# Side-chain choices in a minibinder against a ferritin-like protein

The target is a ferritin-like domain-containing protein from Alphaproteobacteria.

Target sequence: MDGDASTGDTVHEIYHVGLRNQHALEMSAIELCERQIERIENYPEMKLRLQQHLVESREQAKRLEAILARHDSSTSSLKNTVTAVMGNMAALLHVPASDEILKNTFANYAFEHFEIAAYTSLISMAEKIGDTASIAPLQQSLAEEKSMGEFIQSQIVPTTARFMELTRAGATAGI

Starting binder sequence: SEVAESLIEGLAALAALMVFDEAGGGDFSKADPTDEDIEERARRAIAKLRKQFPHLSFDDLRDNIVELLRQHRAVVDELRQ

Structure prediction before any mutation:
């Protein structure tokens, strides 16, 4: 409503960069989910929820693509926090390990909370610039990420317990 | 703010992953690491993250990192019997 053209251009640019950043995060989430689902052998609750979340992440990416299509934004500069998050995940998780499921649990929890922060910020920006058509789909995506974060938190204890049981039995415990 | 709270949770979990990775996953569950060992590993992870995320605040992360690792450790201690 307060349309200083210079201020409005800056806020819209930050919002559009944020949308592209979140789309990149969703594409990374899809890749991480796909890799983990393929490898899990001994953690059926986690596997089932990751399969559900893969569908959610694909729909979240589609919601972002529809929003971005309405804005016809420049493709300049994906930025620093998103790149750092994705880089840390790639560096810590790219090699199979004997404790892979435990590492993935922490990594998934971290990733979900970065997504929650990003969607919360995007909703606030959408409200401030009057992009009301985007609020409901962004809120749906935020709710899905919060639900996934709560699920992962609930799994820390039982996943650790199963890992230790399988380890004591001499089984393959990390997948 | 909700944004700040979620960033703290995400950074804490990332640092906890770094601690867990440094300890070799299951090794964190072994012999007798003290709370002081956990805190020292947390400090190292935070120092590394400050270099990678120079524009973010890390003031309140250690307690969150320790809580996540303690949830893991409590289960391990119970099962080590």
């Amino acid at each position: 409503m307060d349309g200083d053209a210079s201020t409005g251009d800056t806020v819209h640019e930050i919002y559009h960069v944020g949308l592209r950043n979140q789309h990149a995060l969703e594409m990374s989430a899809i890749e991480l989910c796909e890799r983990q689902i393929e490898r899990i052998e001994n953690y059926p609750e986690m596997k089932l929820r990751l399969q559900q979340h893969l569908v959610e992440s694909r729909e979240q990416a589609k919601r972002l693509e529809a929003i971005l299509a309405r804005h016809d934004s420049s493709t300049s500069s994906l930025k620093n926090t998103v790149t750092a998050v994705m880089g840390n995940m790639a560096a810590l998780l790219h090699v199979p390990a004997s404790d892979e499921i435990l590492k993935n649990t922490f990594a998934n929890y971290a990733f979900e909370h970065f997504e929650i922060a990003a969607y919360t910020s995007l909703i606030s920006m959408a409200e401030k610039i009057g992009d009301t058509a985007s609020i409901a789909p962004l809120q749906q995506s935020l709710a899905e990420e919060k639900s996934m974060g709560e699920f992962i938190q609930s799994q820390i204890v039982p996943t650790t317990a199963r890992f230790m049981e399988l380890t004591r039995a001499g089984a393959t415990a990390g997948i | 703010s909700e944004v700040a709270e979620s960033l703290i949770e995400g950074l804490a979990a990332l640092a906890a992953l770094m601690v867990f990775d440094e300890a070799g996953g299951g090794d964190f569950s072994k012999a007798d690491p003290t709370d002081e060992d956990i805190e020292e590993r947390a400090r190292r992870a935070i120092a590394k993250l400050r270099k990678q995320f120079p524009h973010l605040s890390f003031d309140d992360l250690r307690d969150n990192i320790v809580e996540l690792l303690r949830q893991h450790r409590a289960v391990v201690d119970e099962l080590r019997q």

All structures and binding outcomes described here come from prediction rather than experiment.

## Helix 1 and helix 3

The variant G10S/F20I is expected to be a weaker binder than the starting design, which serves as the reference. Binder Gly10 lies at the edge of contact with target Ala110, His113 and Phe114, where even serine may be crowded. Binder Phe20, also in helix 1, rests against target Asp99, Leu102, Lys103 and Phe106, a patch that β-branched isoleucine may cover less well. The variant cannot be placed reliably on the target, and either mutation could be responsible.

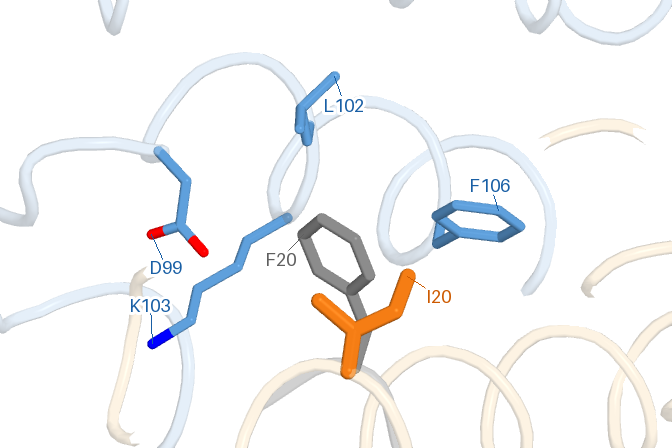
F20I beside target Asp99, Leu102, Lys103 and Phe106, with the old side chain in gray, the new one in orange and target residues in blue. Each close-up shows one of several predicted models, with close polar atoms joined by dashes; the discussion ignores those that don't recur across predictions.

L17D/H72Q is predicted to be strongly deleterious. In the reference, binder Leu17 sits among target Leu92, Lys103, Phe106 and Ala107, while His72 in binder helix 3 hydrogen-bonds to target Thr160. Aspartate would bring a charge into largely nonpolar surroundings, and glutamine may not reproduce the hydrogen bond. No dependable complex emerges to support either explanation.

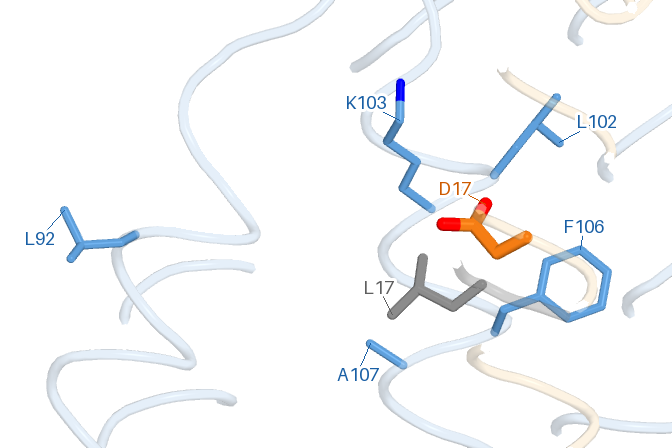
L17D among target Leu92, Leu102, Lys103, Phe106 and Ala107.

With F20L alone, predicted binding is essentially unchanged. Of the patch that phenylalanine covers, leucine reaches only target Phe106. In the adjoining binder loop, however, the Gly26 backbone gains a hydrogen bond to target Lys103, and Asp27 gains one to target Ser98 while approaching the like-charged target Asp99. These gains and losses may roughly cancel, and the mutation is not adopted here.

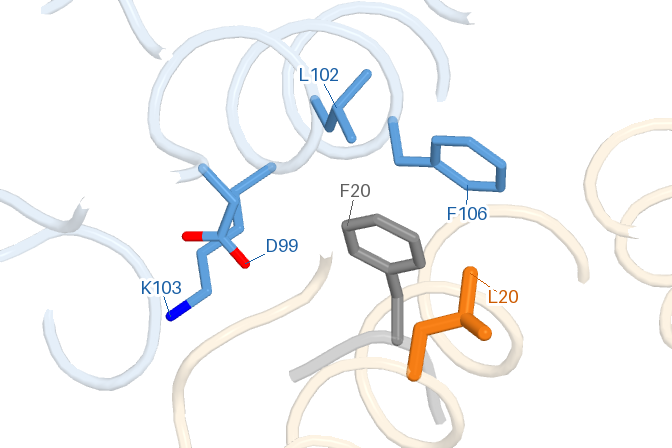
F20L with target Asp99, Leu102, Lys103 and Phe106.

F20L/L79Y is also predicted to be neutral. In helix 3, binder Leu79 contacts target Ala161 and Met164 and has a backbone hydrogen bond to target Arg168. Tyrosine preserves these interactions and adds packing and a hydrogen bond with target Glu165. Meanwhile, binder Leu14 and Leu17 lose touch with target Phe114 and Phe106, respectively, which may offset the gain. The starting design remains the reference.

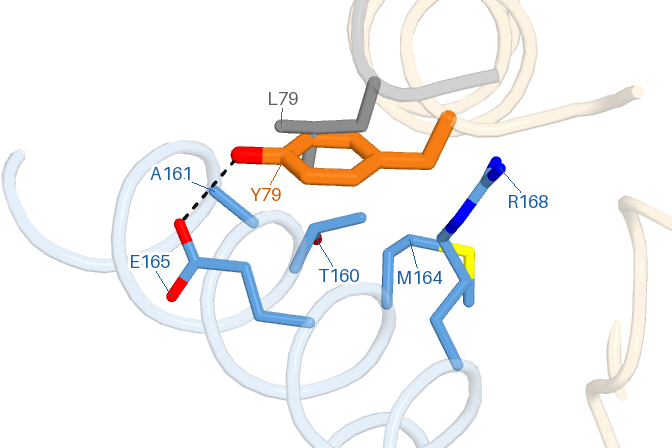
L79Y with target Thr160, Ala161, Met164, Glu165 and Arg168.

Q71W greatly reduces predicted binding. Binder Gln71, in helix 3, only grazes target Gln153 and Ile156, yet with tryptophan there the binder has no well-defined placement. A rigid indole may not fit where a flexible, polar side chain does: light contact need not mean spare room.

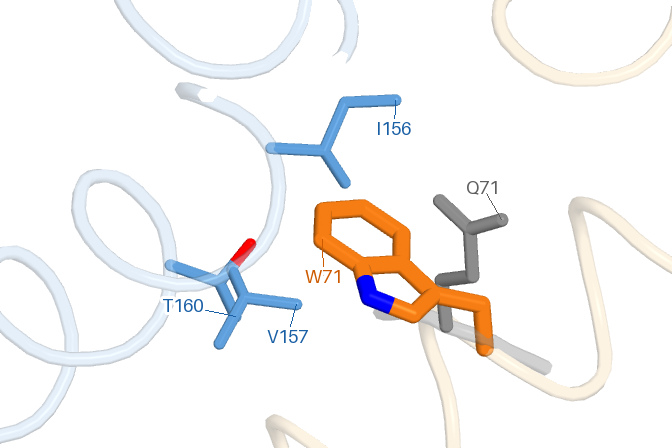
Q71W, with the variant laid onto the reference pose, near target Ile156, Val157 and Thr160.

E2D/L11I is expected to be a much weaker binder. At the start of helix 1, binder Glu2 lies against target Thr120 and forms a salt bridge with target Lys146; further along, binder Leu11 meets target Phe114. Both mutations look conservative, but aspartate shortens the reach of the charge, and both new residues favor helices less. The modelled complex is too uncertain to show which effect matters.

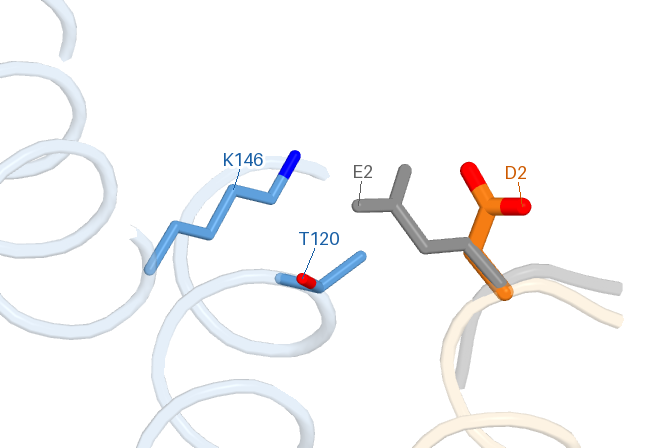
E2D beside target Thr120 and Lys146.

For L11K/L17H, predicted binding is reduced. Both binder leucines ordinarily touch aromatic rings, Leu11 at target Phe114 and Leu17 at target Phe106. Charged lysine and polar histidine would probably be costly to withdraw from water at these sites, although no reliable bound structure is available to confirm this.

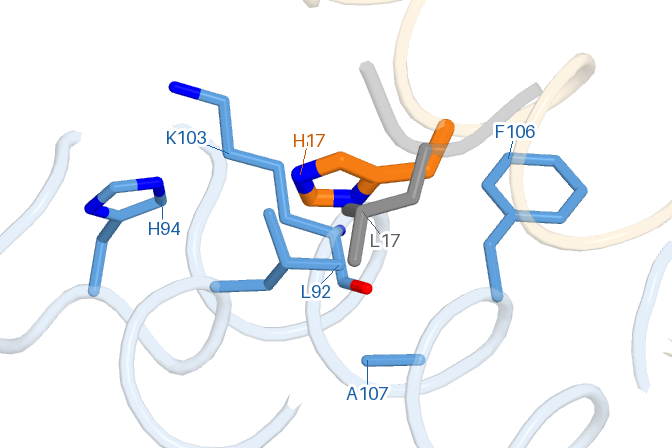
L17H among target Leu92, His94, Lys103, Phe106 and Ala107.

E9F/L68G is predicted to be highly deleterious. In the reference, binder Glu9 leans on target His113, and binder Leu68 brushes target Phe106 and Ile156. Phenylalanine replaces a flexible, charged side chain with a bulky ring, while glycine removes a side chain and may destabilize helix 3. Either could explain why the variant finds no convincing position on the target.

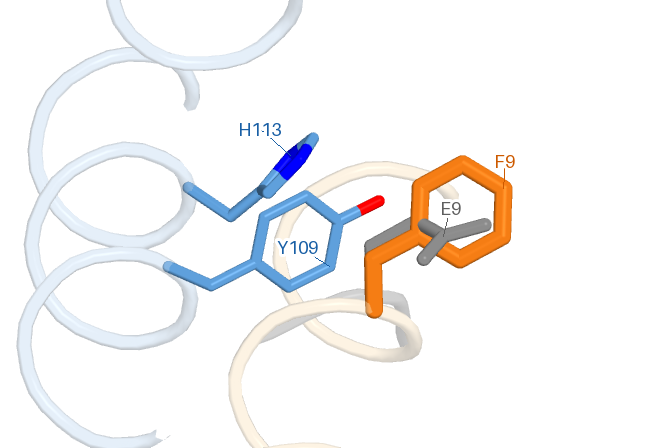
E9F beside target Tyr109 and His113.

Q71F is expected to weaken binding, though less severely than Q71W. Again the binder's placement is uncertain. Both results are consistent with aromatic bulk being poorly accommodated near target Ile156, with the larger ring costing more.

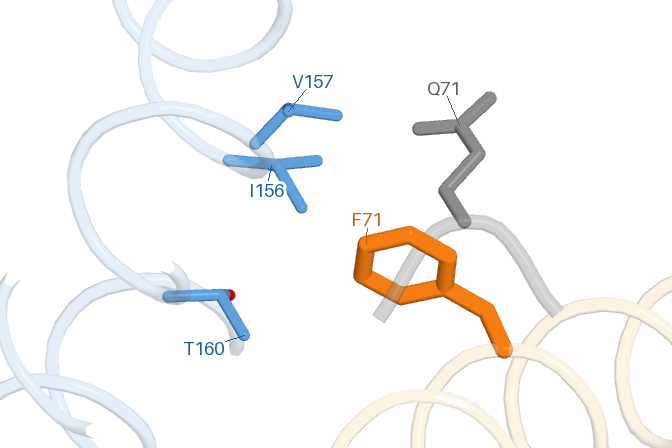
Q71F near target Ile156, Val157 and Thr160.

With E2R/D21K, predicted binding falls sharply. The reference has a salt bridge near each end of helix 1, from binder Glu2 to target Lys146 and from binder Asp21 to target Lys103. Reversing both charges would set positive groups against those lysines. Repulsion is a plausible cause, but the variant yields no trustworthy complex, and neither reversal is tested alone.

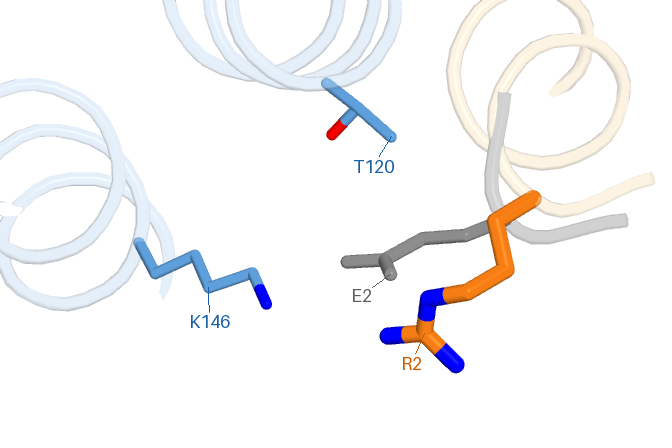
E2R beside target Thr120 and Lys146.

## The surface around target Val85 and Phe114

L14H is predicted to be deleterious. Binder Leu14 contacts target Asn88 and Phe114, whereas histidine lies against target Val85 and Met89. The disturbance extends along helix 1: binder Leu17 trades target Phe106 for Met89, and binder Phe20 loses target Leu102 and Lys103. The polar ring appears to seat the helix less favorably, despite making contacts of its own.

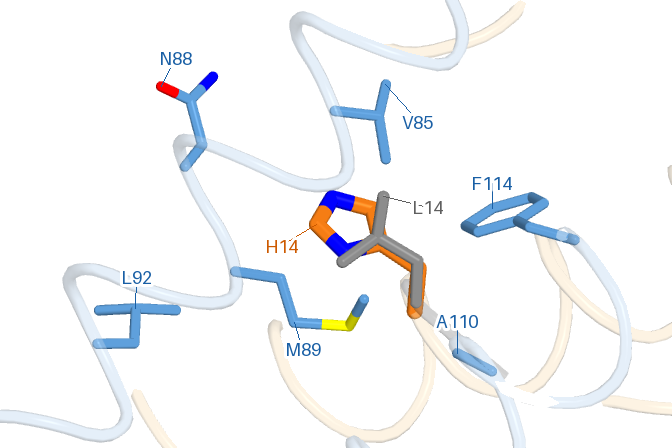
L14H with target Val85, Asn88, Met89, Leu92, Ala110 and Phe114.

L7Y/F53I is expected to be a weaker binder. Binder Tyr7 keeps the leucine's contacts with target Phe114 and Ala117 and adds a hydrogen bond to target Thr81. At binder loop position 53, however, isoleucine fails to maintain the phenylalanine's packing against target Ala84 and Val85. Helix 1 also loses contacts with target Thr120, Phe114 and Leu102, made by Glu2, Leu14 and Phe20, respectively. The lost packing may outweigh the gains, which include new contacts from binder Phe28 and Gln52.

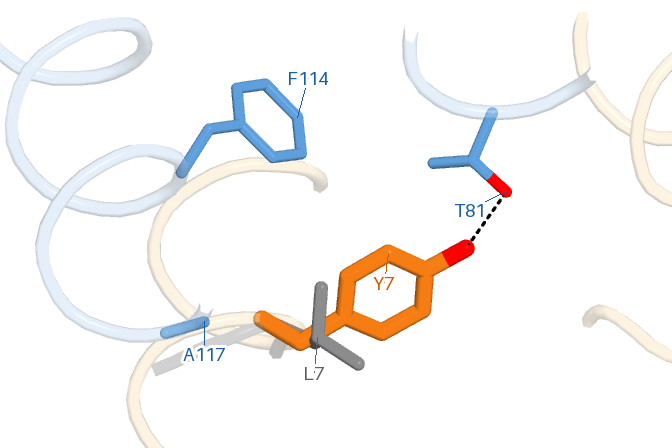
L7Y with target Thr81, Phe114 and Ala117.

## Helix 2 and the end of helix 3

I46A/L79Y is expected to be a much stronger binder and becomes the reference, with both mutations carried forward. Binder Tyr79 again lies against target Ala161, Met164 and Glu165 and hydrogen-bonds to the glutamate, so a ring with a polar tip seems to suit this mixed surface. Position 46, in binder helix 2, makes no persistent target contact as either residue. Elsewhere, binder Leu14 exchanges target Asn88 and Phe114 for Met89, binder Gly26 gains a backbone hydrogen bond to target Lys103, and binder Phe20 loses target Leu102.

Because F20L/L79Y is predicted to be neutral, the tyrosine's contacts alone do not explain so large a gain. Alanine may let the binder's helices settle differently, but I46A is not tested separately, and the credit belongs to the pair.

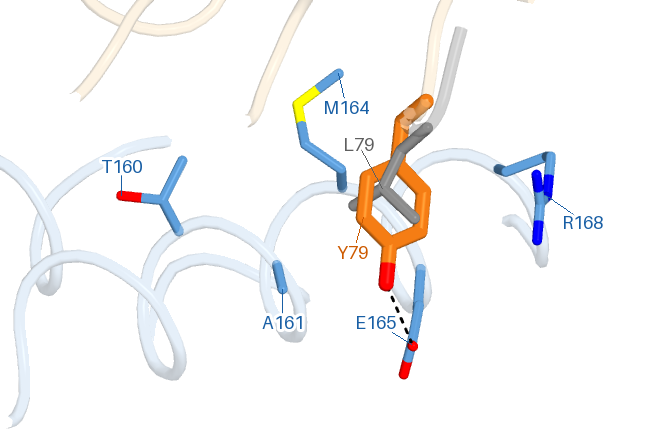
L79Y, in the I46A/L79Y variant, with target Thr160, Ala161, Met164, Glu165 and Arg168.

## Helix 1 and the loop that follows it

D27Y reduces predicted binding relative to the new reference. Binder Asp27 sits near target Asp99, so removing its charge might seem helpful. Yet tyrosine finds no lasting partner, and the loop loses its backbone hydrogen bonds from Gly26 to target Lys103 and from Phe28 to target Asp99. Aspartate may support a loop shape that is worth more than the repulsion costs.

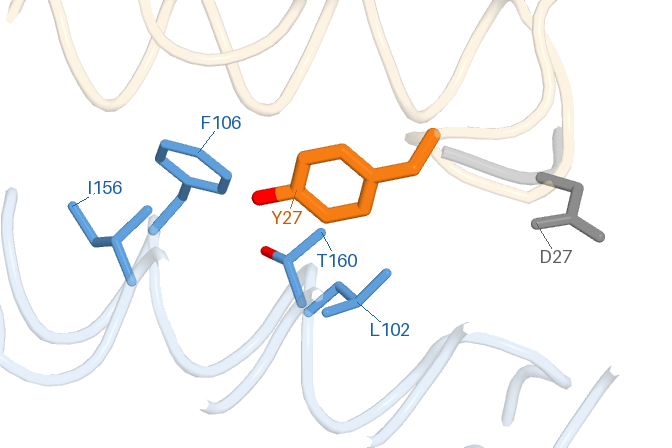
D27Y, with the reference binder laid onto the variant's pose, near target Leu102, Phe106, Ile156 and Thr160.

S6H/L17D is predicted to be strongly deleterious. The small binder Ser6 fits against target Ile116 and Ala117, where histidine may be too large. Binder Leu17 contacts target Lys103 in this reference, but the chance of a salt bridge from aspartate evidently does not rescue the variant, whose placement is unresolved. Every polar replacement of Leu17 accompanies weaker predicted binding, though always alongside another mutation.

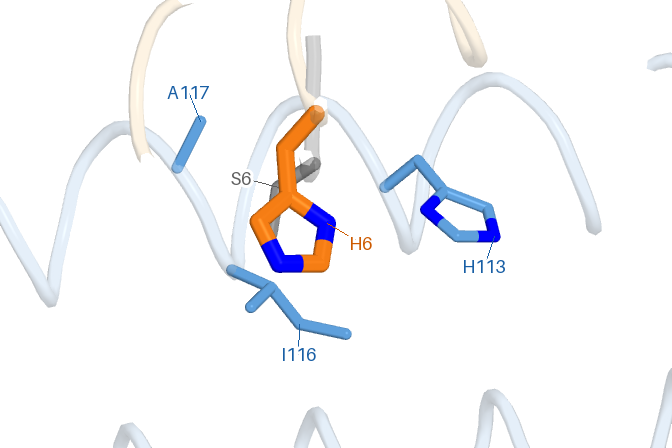
S6H beside target His113, Ile116 and Ala117.

With F28I, predicted binding is improved, and the variant becomes the reference. Like phenylalanine, isoleucine at this binder loop position contacts target Leu102, Lys103 and Phe106 and makes a backbone hydrogen bond to target Asp99. Packing against Asp99 passes to binder Asp27, while binder His72 loses its packing with target Thr160. The contacts do not clearly explain the gain; a more compact hydrophobic side chain may simply fit better.

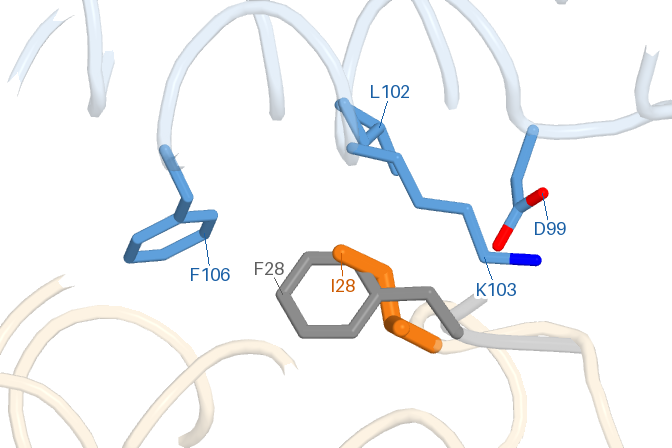
F28I with target Asp99, Leu102, Lys103 and Phe106.

E9K/F20L is predicted to be beneficial, and both mutations are kept. Binder Lys9 stays against target His113, although the glutamate's hydrogen bond to target Tyr109 is gone. Binder Phe20 has no stable target contact in the reference, whereas Leu20 reaches target Phe106, as binder Leu68 now does too. Leucine, neutral in the starting design, may be more useful once Ile28 occupies the neighboring patch, but the gain could equally come from Lys9.

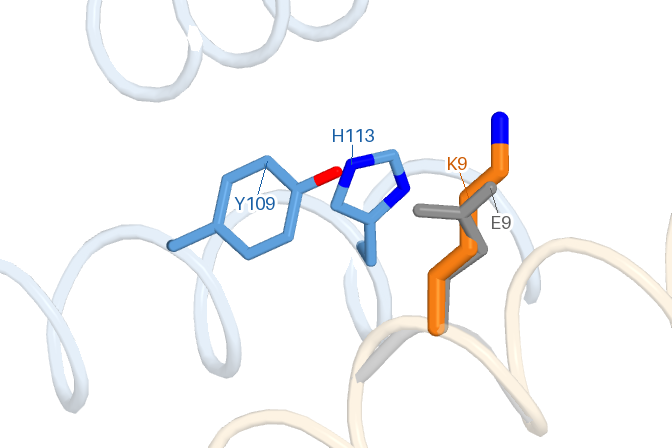
E9K beside target Tyr109 and His113.

## The whole interface

The best design overall is E9K/F20L/F28I/I46A/L79Y. It is expected to be a much stronger binder than the starting design, and its interface is modelled with confidence.

Final binder sequence: SEVAESLIKGLAALAALMVLDEAGGGDISKADPTDEDIEERARRAAAKLRKQFPHLSFDDLRDNIVELLRQHRAVVDEYRQ

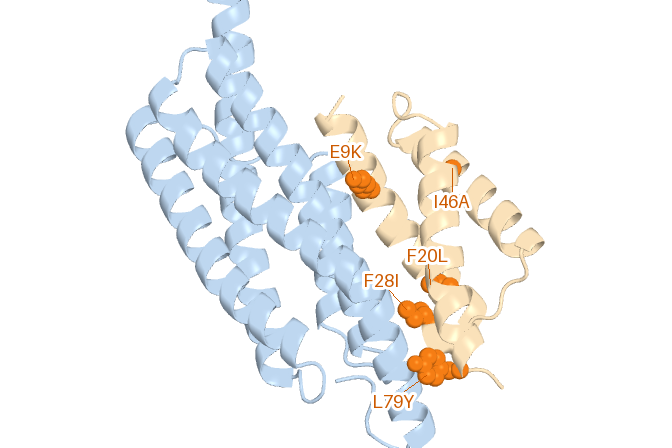
The final complex, with the target in pale blue, the binder in pale orange and side chains that differ from the start as orange spheres.

Along binder helix 1, the predictions favor a largely nonpolar face with an acidic residue near each end. Leu7 and Leu11 meet target Phe114, Leu14 meets target Met89 and Ala110, and Leu17 and Leu20 meet target Phe106. Binder Glu2 and Asp21 pair with target Lys146 and Lys103. Small residues remain at binder positions 6, 10 and 13, with a long, flexible side chain at position 9 beside target His113.

In the following binder loop, they favor a compact hydrophobic residue at position 28 and retention of Asp27, preserving backbone hydrogen bonds to target Asp99 and Lys103. Binder Phe53 adds packing against target Thr81 and Val82. In helix 3, Val75, Val76 and Tyr79 cover the target surface around Ala161 and Met164, and the tyrosine is favored together with alanine at binder position 46.

The predictions argue most directly against aromatic residues at binder position 71, histidine at 14 and tyrosine at 27. Paired mutations also suggest avoiding reversed charges at 2 and 21, polar residues at 11 and 17, added bulk at 6 and 10, and glycine at 68, although their individual costs remain uncertain.